The target is an SCP2 domain-containing protein from an Actinomycetes bacterium.

Target sequence: MKLLSDEWLAFVSEQAAALPRSEGASLVMQHVVSGSPSGKVQCWVELRDGELVDLAVGKRADATCTITWTYEDALAALRGADLDVAFMRGRLKLDGDYRSFMYDLRPVFASPEGQALLAAVRSVTED

Starting nanobody, numbered sequentially rather than by an antibody scheme: EVQLVESGGGLVQAGGSLRLSCVASGIILGSGSTAWYRQPPGNERDWVATIFRSSAYDADSVKGRFTVSRDNAKNTLYLQMNSLEPEDTATYYCWDGRNKIWGQGTLVTVSS

Co-folded model of the target and the binder:
Amino acid sequence: MKLLSDEWLAFVSEQAAALPRSEGASLVMQHVVSGSPSGKVQCWVELRDGELVDLAVGKRADATCTITWTYEDALAALRGADLDVAFMRGRLKLDGDYRSFMYDLRPVFASPEGQALLAAVRSVTED
Amino acid sequence: EVQLVESGGGLVQAGGSLRLSCVASGIILGSGSTAWYRQPPGNERDWVATIFRSSAYDADSVKGRFTVSRDNAKNTLYLQMNSLEPEDTATYYCWDGRNKIWGQGTLVTVSS
Repeated sequence: MKLLSDEWLAFVSEQAAALPRSEGASLVMQHVVSGSPSGKVQCWVELRDGELVDLAVGKRADATCTITWTYEDALAALRGADLDVAFMRGRLKLDGDYRSFMYDLRPVFASPEGQALLAAVRSVTED
Repeated sequence: EVQLVESGGGLVQAGGSLRLSCVASGIILGSGSTAWYRQPPGNERDWVATIFRSSAYDADSVKGRFTVSRDNAKNTLYLQMNSLEPEDTATYYCWDGRNKIWGQGTLVTVSS
């Protein structure tokens, strides 16, 4: 399935239910992705203490941070590219409370359950 | 009343095969994603394979050796495991993503 397609978002939403609770990992992040097969895609993700509350295509007015990157850079991040390096090299632009995205989510994705989620999502995502 | 029950685990020699089954009751497996996970002794639970809609997906570590399938008429998820290696030794769990439930697990032991 294609990254950020309706099918992909549904899969991610269901797989994220296996994540453990992670106190403090609460944010509403707005993603702005350019250069997809469908052009520019906007989607948002709401997490509450590591649990997925919801995600959808579109804009979220109360988003606490905005992450802007290309489709290729988002794919590279999914494949294990270092987000700190990507940020320092200008591959992604962060606005608002970017510390939640860069640091509060880190324990979630470093956990065994987070790694299992990334492996499942990588397996279903087309290059 | 709602449950997933795994079966088919056991002891097998390296290079052998096993078929695991997961029978669901109280829910319908075909309505969302269903998956196999495994937990090696003393380690964390790892993703193995998923059926989502009509497509199957598997982890790189089992690709080409394991096949996940689902029989919607029997409300049963299967895992065909071929060319088993000692590293495949684990408790195998069935998971349903829509209903967010786990099975109790079935132990697979692969001896050298």

All structures and shifts in binding described here are computational predictions, and none has been checked by experiment.

## Trial 1: Arg53→Tyr

What happens when tyrosine replaces Arg53 in the binder's CDR2 loop?

Result: Predicted affinity is lower, so the starting design stays. Arg53 rests against the target's Glu7 and forms a salt bridge with it, while the variant cannot be placed reliably. Losing a positive charge beside that acidic residue may contribute.

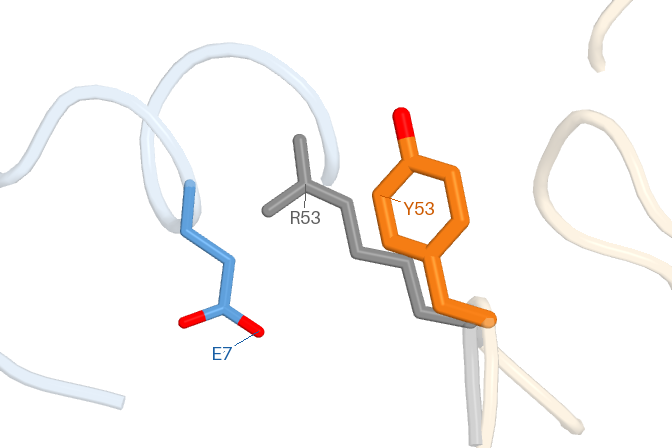
Arg53→Tyr beside target Glu7, with the old side chain in gray, the new one in orange and the target in blue. These views use one predicted model apiece and draw its polar contacts as dashes; the text counts only contacts that most of the models share.

## Trial 2: Arg53→Glu + Asp58→His

How does CDR2 respond to glutamate at 53 together with histidine at 58?

Result: The pair lowers predicted affinity and is dropped. Originally, Arg53 pairs with target Glu7 and Asp58 has a backbone hydrogen bond to target Ser123; the variant has no dependable pose. Repulsion between Glu53 and Glu7 is plausible, but the effects of the two changes cannot be separated.

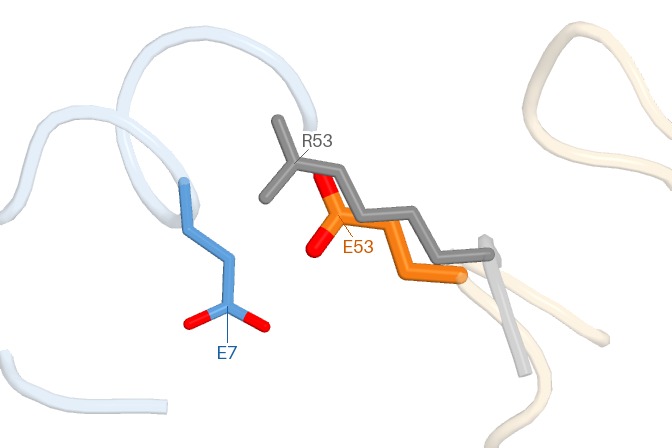
The Arg53→Glu change, shown with target Glu7.

## Trial 3: Ile28→Thr + Asp58→Ser

What about two small hydroxyl side chains, threonine in CDR1 and serine in CDR2?

Result: Predicted affinity is higher, and both changes enter the best design so far. Position 28 has no consistent target contact before or after, and Ser58 keeps the backbone hydrogen bond to target Ser123.

The differences lie elsewhere. The binder's Ser33 and Phe52 now pack against target Glu14, and its Glu44 is no longer close to the like charge of target Glu113. These shifts may outweigh the salt bridge from Arg53 to target Glu7, which is lost. Neither change can be credited alone.

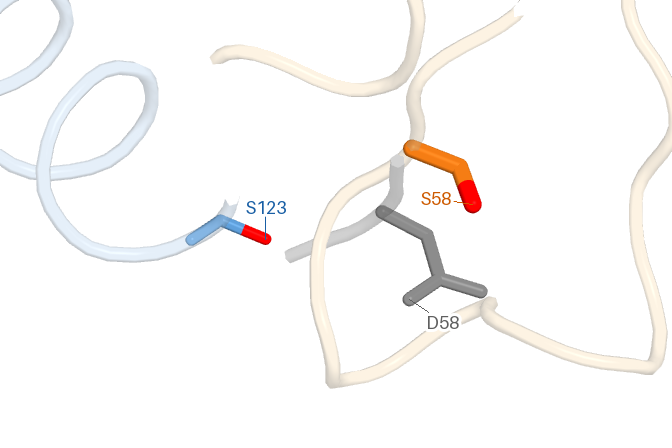
The Asp58→Ser change, shown with target Ser123.

## Trial 4: Gly97→Ala

Does adding a methyl group at position 97 in CDR3 matter?

Result: Predicted affinity is much higher, and Ala97 is carried forward. Glycine only grazes target Ala17, whereas alanine sits against target Glu14, and the binder's Ser33 gains a hydrogen bond to that same glutamate. The methyl may fill a small gap, and since alanine is less flexible than glycine, it may also steady the loop.

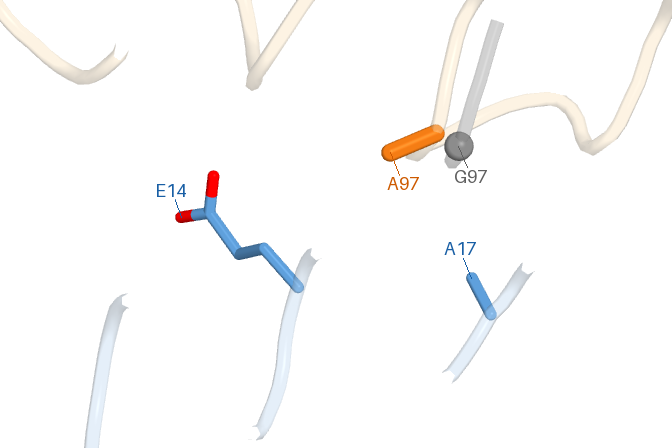
Gly97→Ala with target Glu14 and Ala17.

## Trial 5: Thr50→Asp

What does a negative charge do at position 50 in CDR2?

Result: The variant has much lower predicted affinity, so Thr50 stays. Threonine lightly brushes the target's Phe11 and Gln15, and with aspartate no convincing complex emerges. A likely reason is the cost of stripping water from a charged group beside a nonpolar ring.

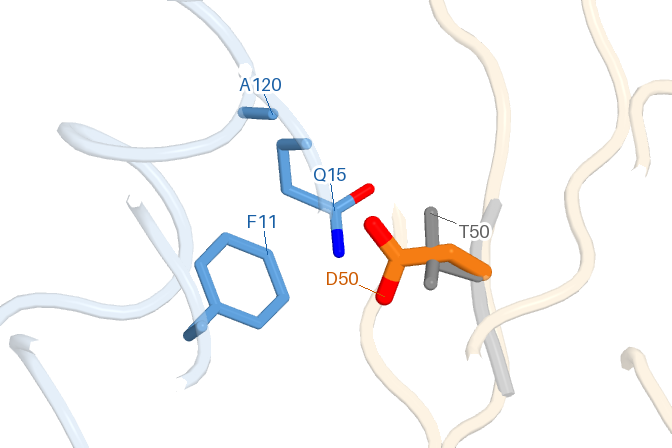
Thr50→Asp laid onto the earlier design's pose, with target Phe11, Gln15 and Ala120.

## Trial 6: Tyr57→Arg

How does arginine compare with the aromatic Tyr57 of CDR2?

Result: Predicted affinity is about the same, and the best design so far keeps tyrosine. Tyr57 lies against the target's hydrophobic Met1 and Val124. The variant adopts a different pose, in which Arg57 meets target Asp6, Leu9 and Ala10 and hydrogen bonds to the backbone of Leu55. One set of contacts appears to be traded for another of similar worth.

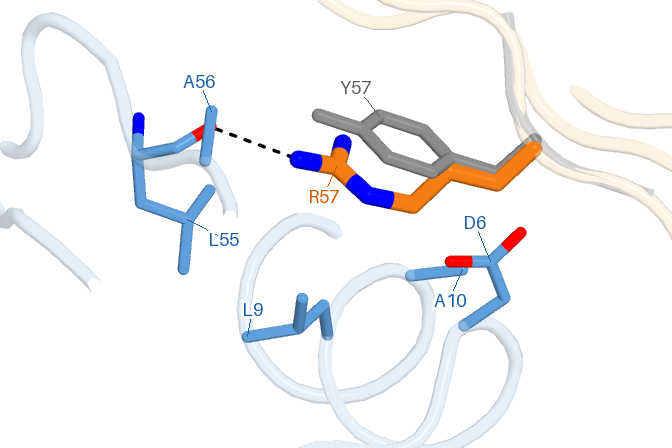
Tyr57→Arg with the old binder laid onto the new pose, showing target Asp6, Leu9, Ala10 and Leu55.

## Trial 7: Phe52→Trp

What does a larger ring, tryptophan, do at position 52 in CDR2?

Result: Predicted affinity is much lower, and the change is discarded. Phe52 nestles among the target's Met1, Ala10, Phe11 and Glu14, whose nonpolar portions suit a phenyl ring. The tryptophan variant finds no reliable placement, perhaps because its fused rings are too bulky for the site.

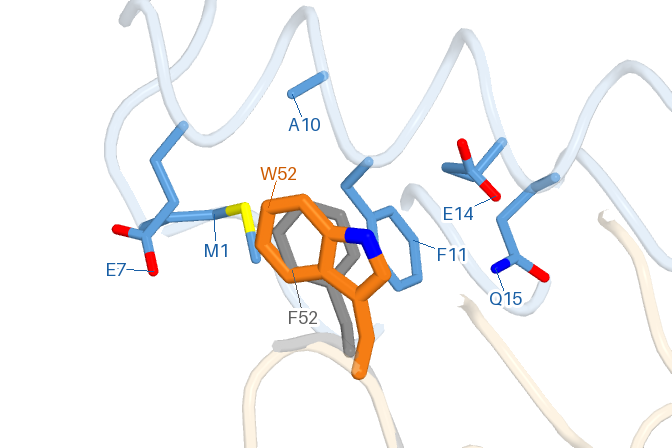
Phe52→Trp among target Met1, Glu7, Ala10, Phe11, Glu14 and Gln15.

## Trial 8: Ser58→Thr

Does threonine's extra methyl make a difference at position 58 in CDR2?

Result: Predicted affinity is essentially unchanged, so Ser58 remains. Both residues make the backbone hydrogen bond to target Ser123, as aspartate does in the starting design. That bond seems to depend little on which of these small side chains is present.

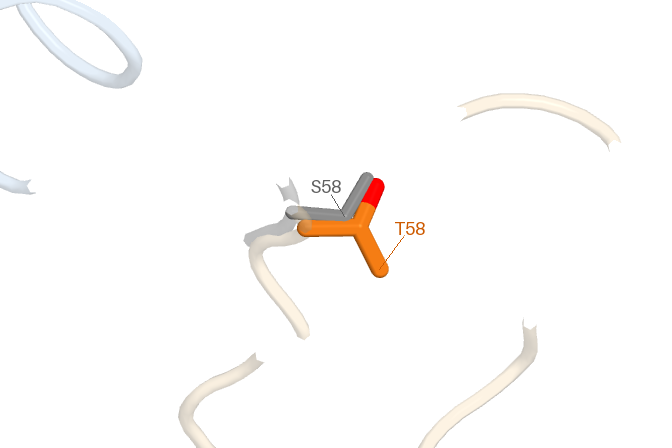
Ser58→Thr, with no target residue near enough to draw.

## Trial 9: Phe52→Tyr

What if the ring at binder position 52 gains a hydroxyl?

Result: This gives much lower predicted affinity, and phenylalanine stays. Phe52's packing with target Met1, Ala10, Phe11 and Glu14 gives way to a complex too uncertain to interpret. The hydroxyl may lack room, or may be buried without a hydrogen bond partner.

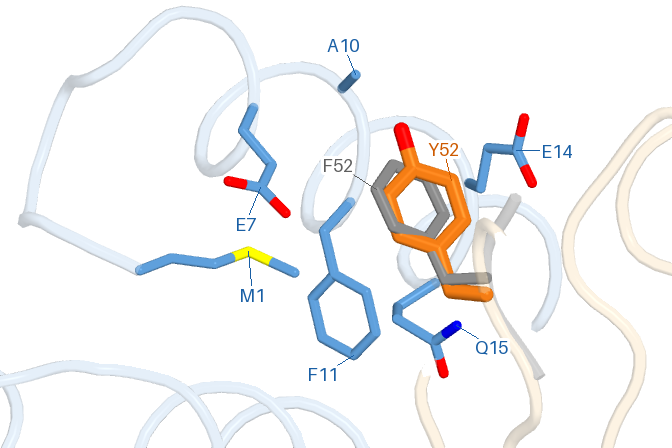
Phe52→Tyr among target Met1, Glu7, Ala10, Phe11, Glu14 and Gln15.

## Trial 10: Thr34→Ser

What follows from trimming Thr34 in CDR1 to serine?

Result: Predicted affinity holds about level, and Thr34 is retained. Neither residue makes a lasting contact with the target, so the missing methyl probably matters little to the interface.

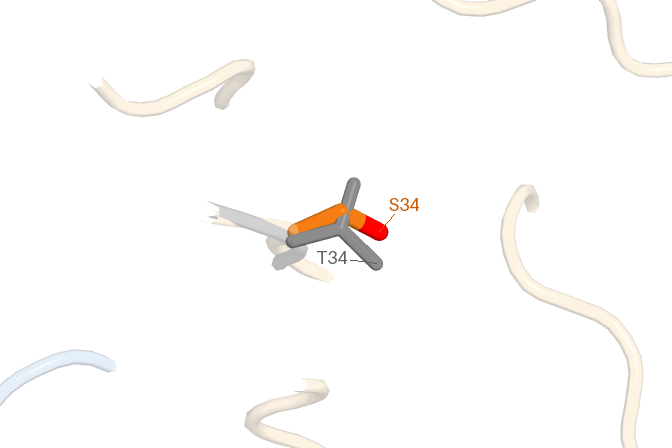
Thr34→Ser, with no target residue close enough to appear.

## Trial 11: Phe52→Ile

How does branched, hydrophobic isoleucine fare at binder position 52?

Result: Predicted affinity is far lower, so Phe52 is kept. Where phenylalanine reaches target Met1, Ala10, Phe11 and Glu14, isoleucine meets Glu7 and Phe11 in a shifted pose. The binder's Ser33 loses its hydrogen bonds and packing with target Glu14, and its Glu44 again approaches target Glu113. Framework Trp47 gains contact with target Phe11 and Gln15, evidently without making up the loss. The ring may help position the rest of the interface.

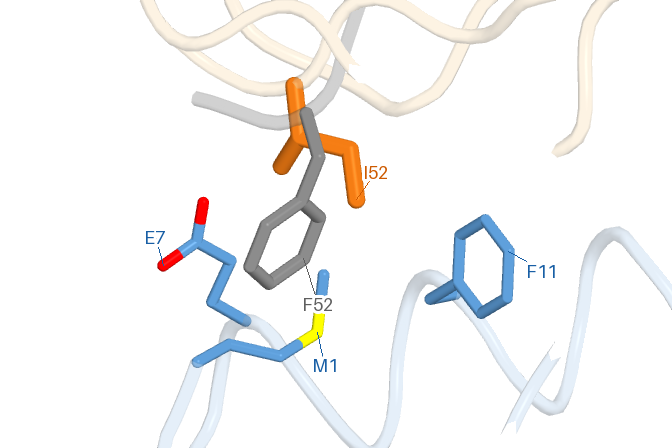
Phe52→Ile with the old binder laid onto the new pose, showing target Met1, Glu7 and Phe11.

## Trial 12: Arg53→Trp + Lys100→Thr

What happens when two positive residues, in CDR2 and CDR3, become tryptophan and threonine?

Result: Together they make predicted affinity much lower, and neither is kept. In the best design so far, Arg53 only skims target Glu7 and Ala10, while Lys100 leans on target Ala17. The variant has no trustworthy pose. Added bulk at 53, shorter reach at 100 or less positive charge facing an acidic target could each play a part.

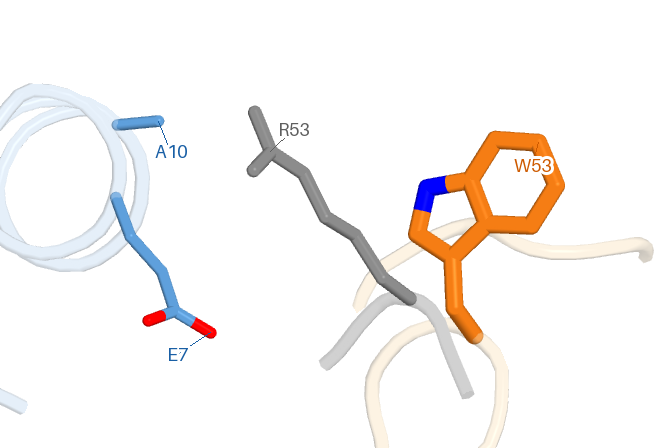
Arg53→Trp laid onto the earlier design's pose, with target Glu7 and Ala10.

## Trial 13: Phe52→Leu

How does leucine, which branches farther from the backbone than isoleucine, do at binder position 52?

Result: Predicted affinity is much lower, leaving Phe52 in place. No clear binding arrangement replaces the one in which the ring touches target Met1, Ala10, Phe11 and Glu14. Hydrophobicity alone seems insufficient; the size and flat shape of phenylalanine probably count too.

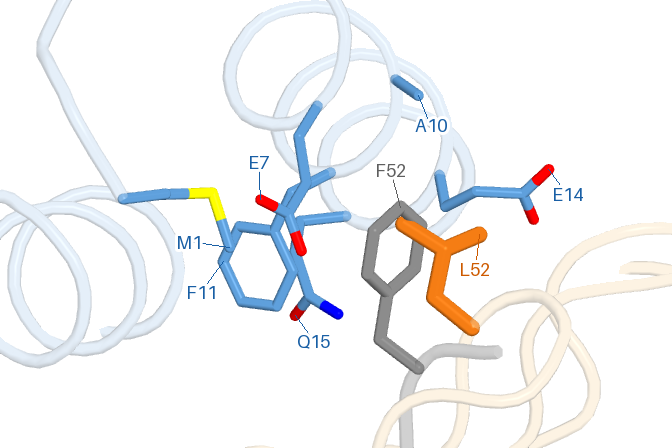
Phe52→Leu among target Met1, Glu7, Ala10, Phe11, Glu14 and Gln15.

## Trial 14: Ser33→Tyr

What if the small Ser33 of CDR1 becomes tyrosine?

Result: The change is rejected, with much lower predicted affinity. Ser33 sits against target Glu14, makes a backbone hydrogen bond with it, and also hydrogen bonds to both Glu14 and Gln15. The variant cannot be positioned with confidence. Tyrosine carries its hydroxyl much farther out, so it probably cannot reproduce these close bonds and may crowd the helix.

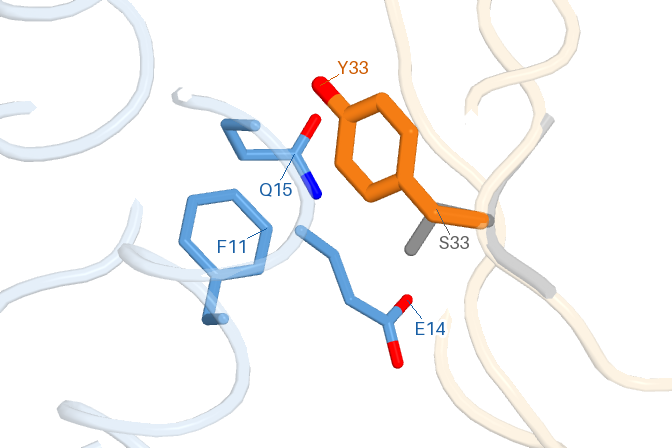
Ser33→Tyr laid onto the earlier design's pose, with target Phe11, Glu14 and Gln15.

## Trial 15: Gly32→Leu

What if the neighboring Gly32 of CDR1 becomes leucine?

Result: Predicted affinity is higher, and Leu32 joins the best design so far. Glycine hardly reaches target Glu14, but leucine packs against it. The binder's Ser33 gives up its own packing there while keeping its hydrogen bonds. Glutamate has a nonpolar stem below its charged tip, and covering that stem may explain the gain.

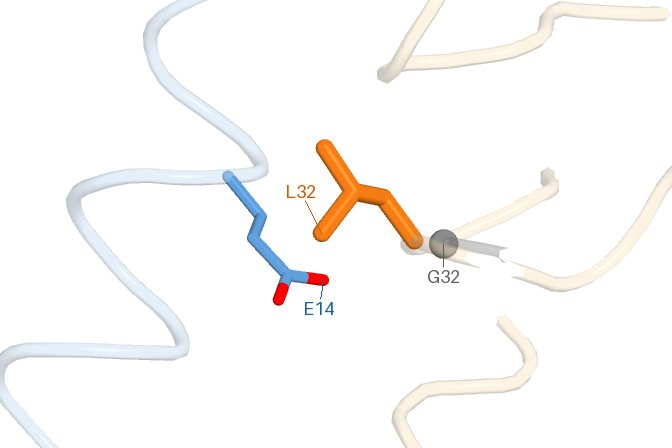
Gly32→Leu beside target Glu14.

## Trial 16: Trp95→Phe

What is the effect of a smaller aromatic, phenylalanine, at position 95 in CDR3?

Result: Predicted affinity comes out much lower, so Trp95 stays. Tryptophan spans the target's Gln15, Ala17 and Ala18, while phenylalanine reaches only the alanines. Target Glu14 also loses its packing with the binder's Leu32 and its backbone hydrogen bond with Ser33. The larger ring may therefore help seat CDR1 against the helix.

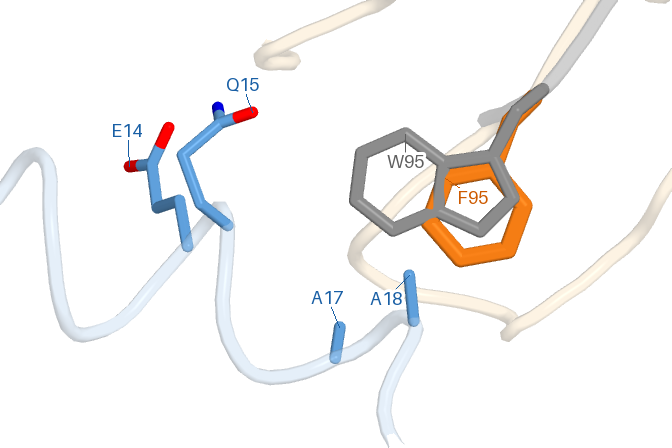
Trp95→Phe with target Glu14, Gln15, Ala17 and Ala18.

## Trial 17: Phe52→Ile

How does isoleucine at 52 fare now that the binder carries Leu32?

Result: Predicted affinity is again much lower, and Phe52 remains. The pose shifts, and isoleucine keeps target Glu7 and Phe11 but loses Met1, Ala10 and Glu14. The binder's Trp47 and Thr50 pick up contact with target Phe11, and Thr50 hydrogen bonds to Glu14. In CDR1, however, Leu32 comes away from Glu14, and Ser33 loses its backbone bond to Glu14 and its bond to Gln15. As before, removing the ring appears to unsettle CDR1.

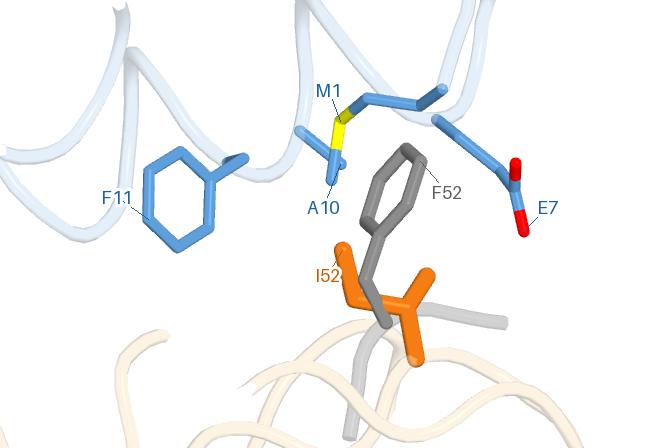
Phe52→Ile with the old binder laid onto the new pose, showing target Met1, Glu7, Ala10 and Phe11.

## Trial 18: Ala97→Arg

What does a long, positively charged arginine do at position 97 in CDR3?

Result: Predicted affinity is far lower, and Ala97 is kept. In the best design so far, alanine makes only light contact with target Glu14 and Ala17; with arginine, no dependable pose is found. Although Glu14 offers an opposite charge, the comparison of glycine, alanine and arginine suggests a space that suits a methyl but not a long side chain.

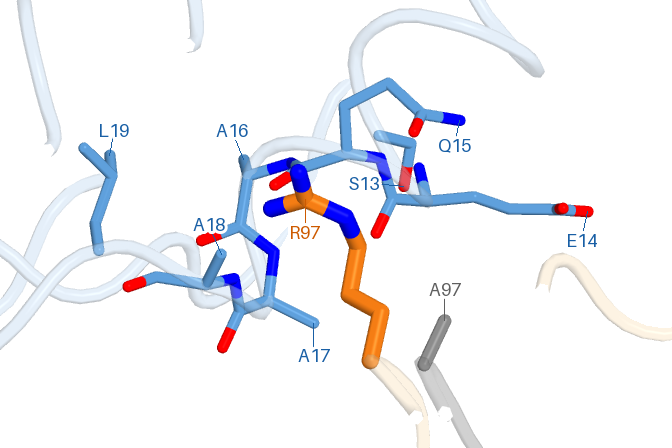
Ala97→Arg laid onto the earlier design's pose, with target residues Ser13 through Leu19.

## What this target wants

The best design overall carries Ile28→Thr + Gly32→Leu + Asp58→Ser + Gly97→Ala, and its predicted affinity is much higher than that of the starting nanobody. Its interface is modelled with confidence.

Final sequence: EVQLVESGGGLVQAGGSLRLSCVASGITLGSLSTAWYRQPPGNERDWVATIFRSSAYSADSVKGRFTVSRDNAKNTLYLQMNSLEPEDTATYYCWDARNKIWGQGTLVTVSS

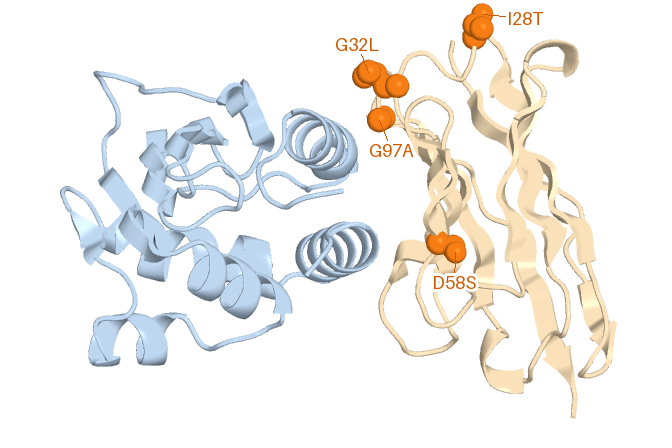
The final complex, with the target in pale blue, the binder in pale orange and the side chains that differ from the start as orange spheres.

The predictions favor a close fit around the target helix bearing Glu14 and Gln15. On the binder, that means a small hydrogen-bonding serine at 33, with nonpolar leucine at 32 and compact alanine at 97 in place of glycines. They also favor two particular aromatics: Phe52 against target Met1, Glu7, Ala10, Phe11 and Glu14, and the broad Trp95 across target Gln15, Ala17 and Ala18.

The modelled interface extends to a second target helix. The binder's Trp47 lies on target Ala116, Ala119, Ala120 and Ser123, and its Glu44 on Pro112, though neither framework position is varied here. Nearby there is some freedom: serine and threonine at binder position 58 both keep the backbone bond to Ser123, and arginine at 57 roughly matches tyrosine's predicted affinity, albeit in another pose.

The predictions disfavor larger, more polar or aliphatic replacements for Phe52, a smaller ring at 95, bulk at 33 or 97, and a negative charge at 50. They also lean toward keeping Arg53, even though its salt bridge is absent from the final design. Lys100, which contacts target Ala17, is changed only as part of a pair, so its own contribution remains uncertain.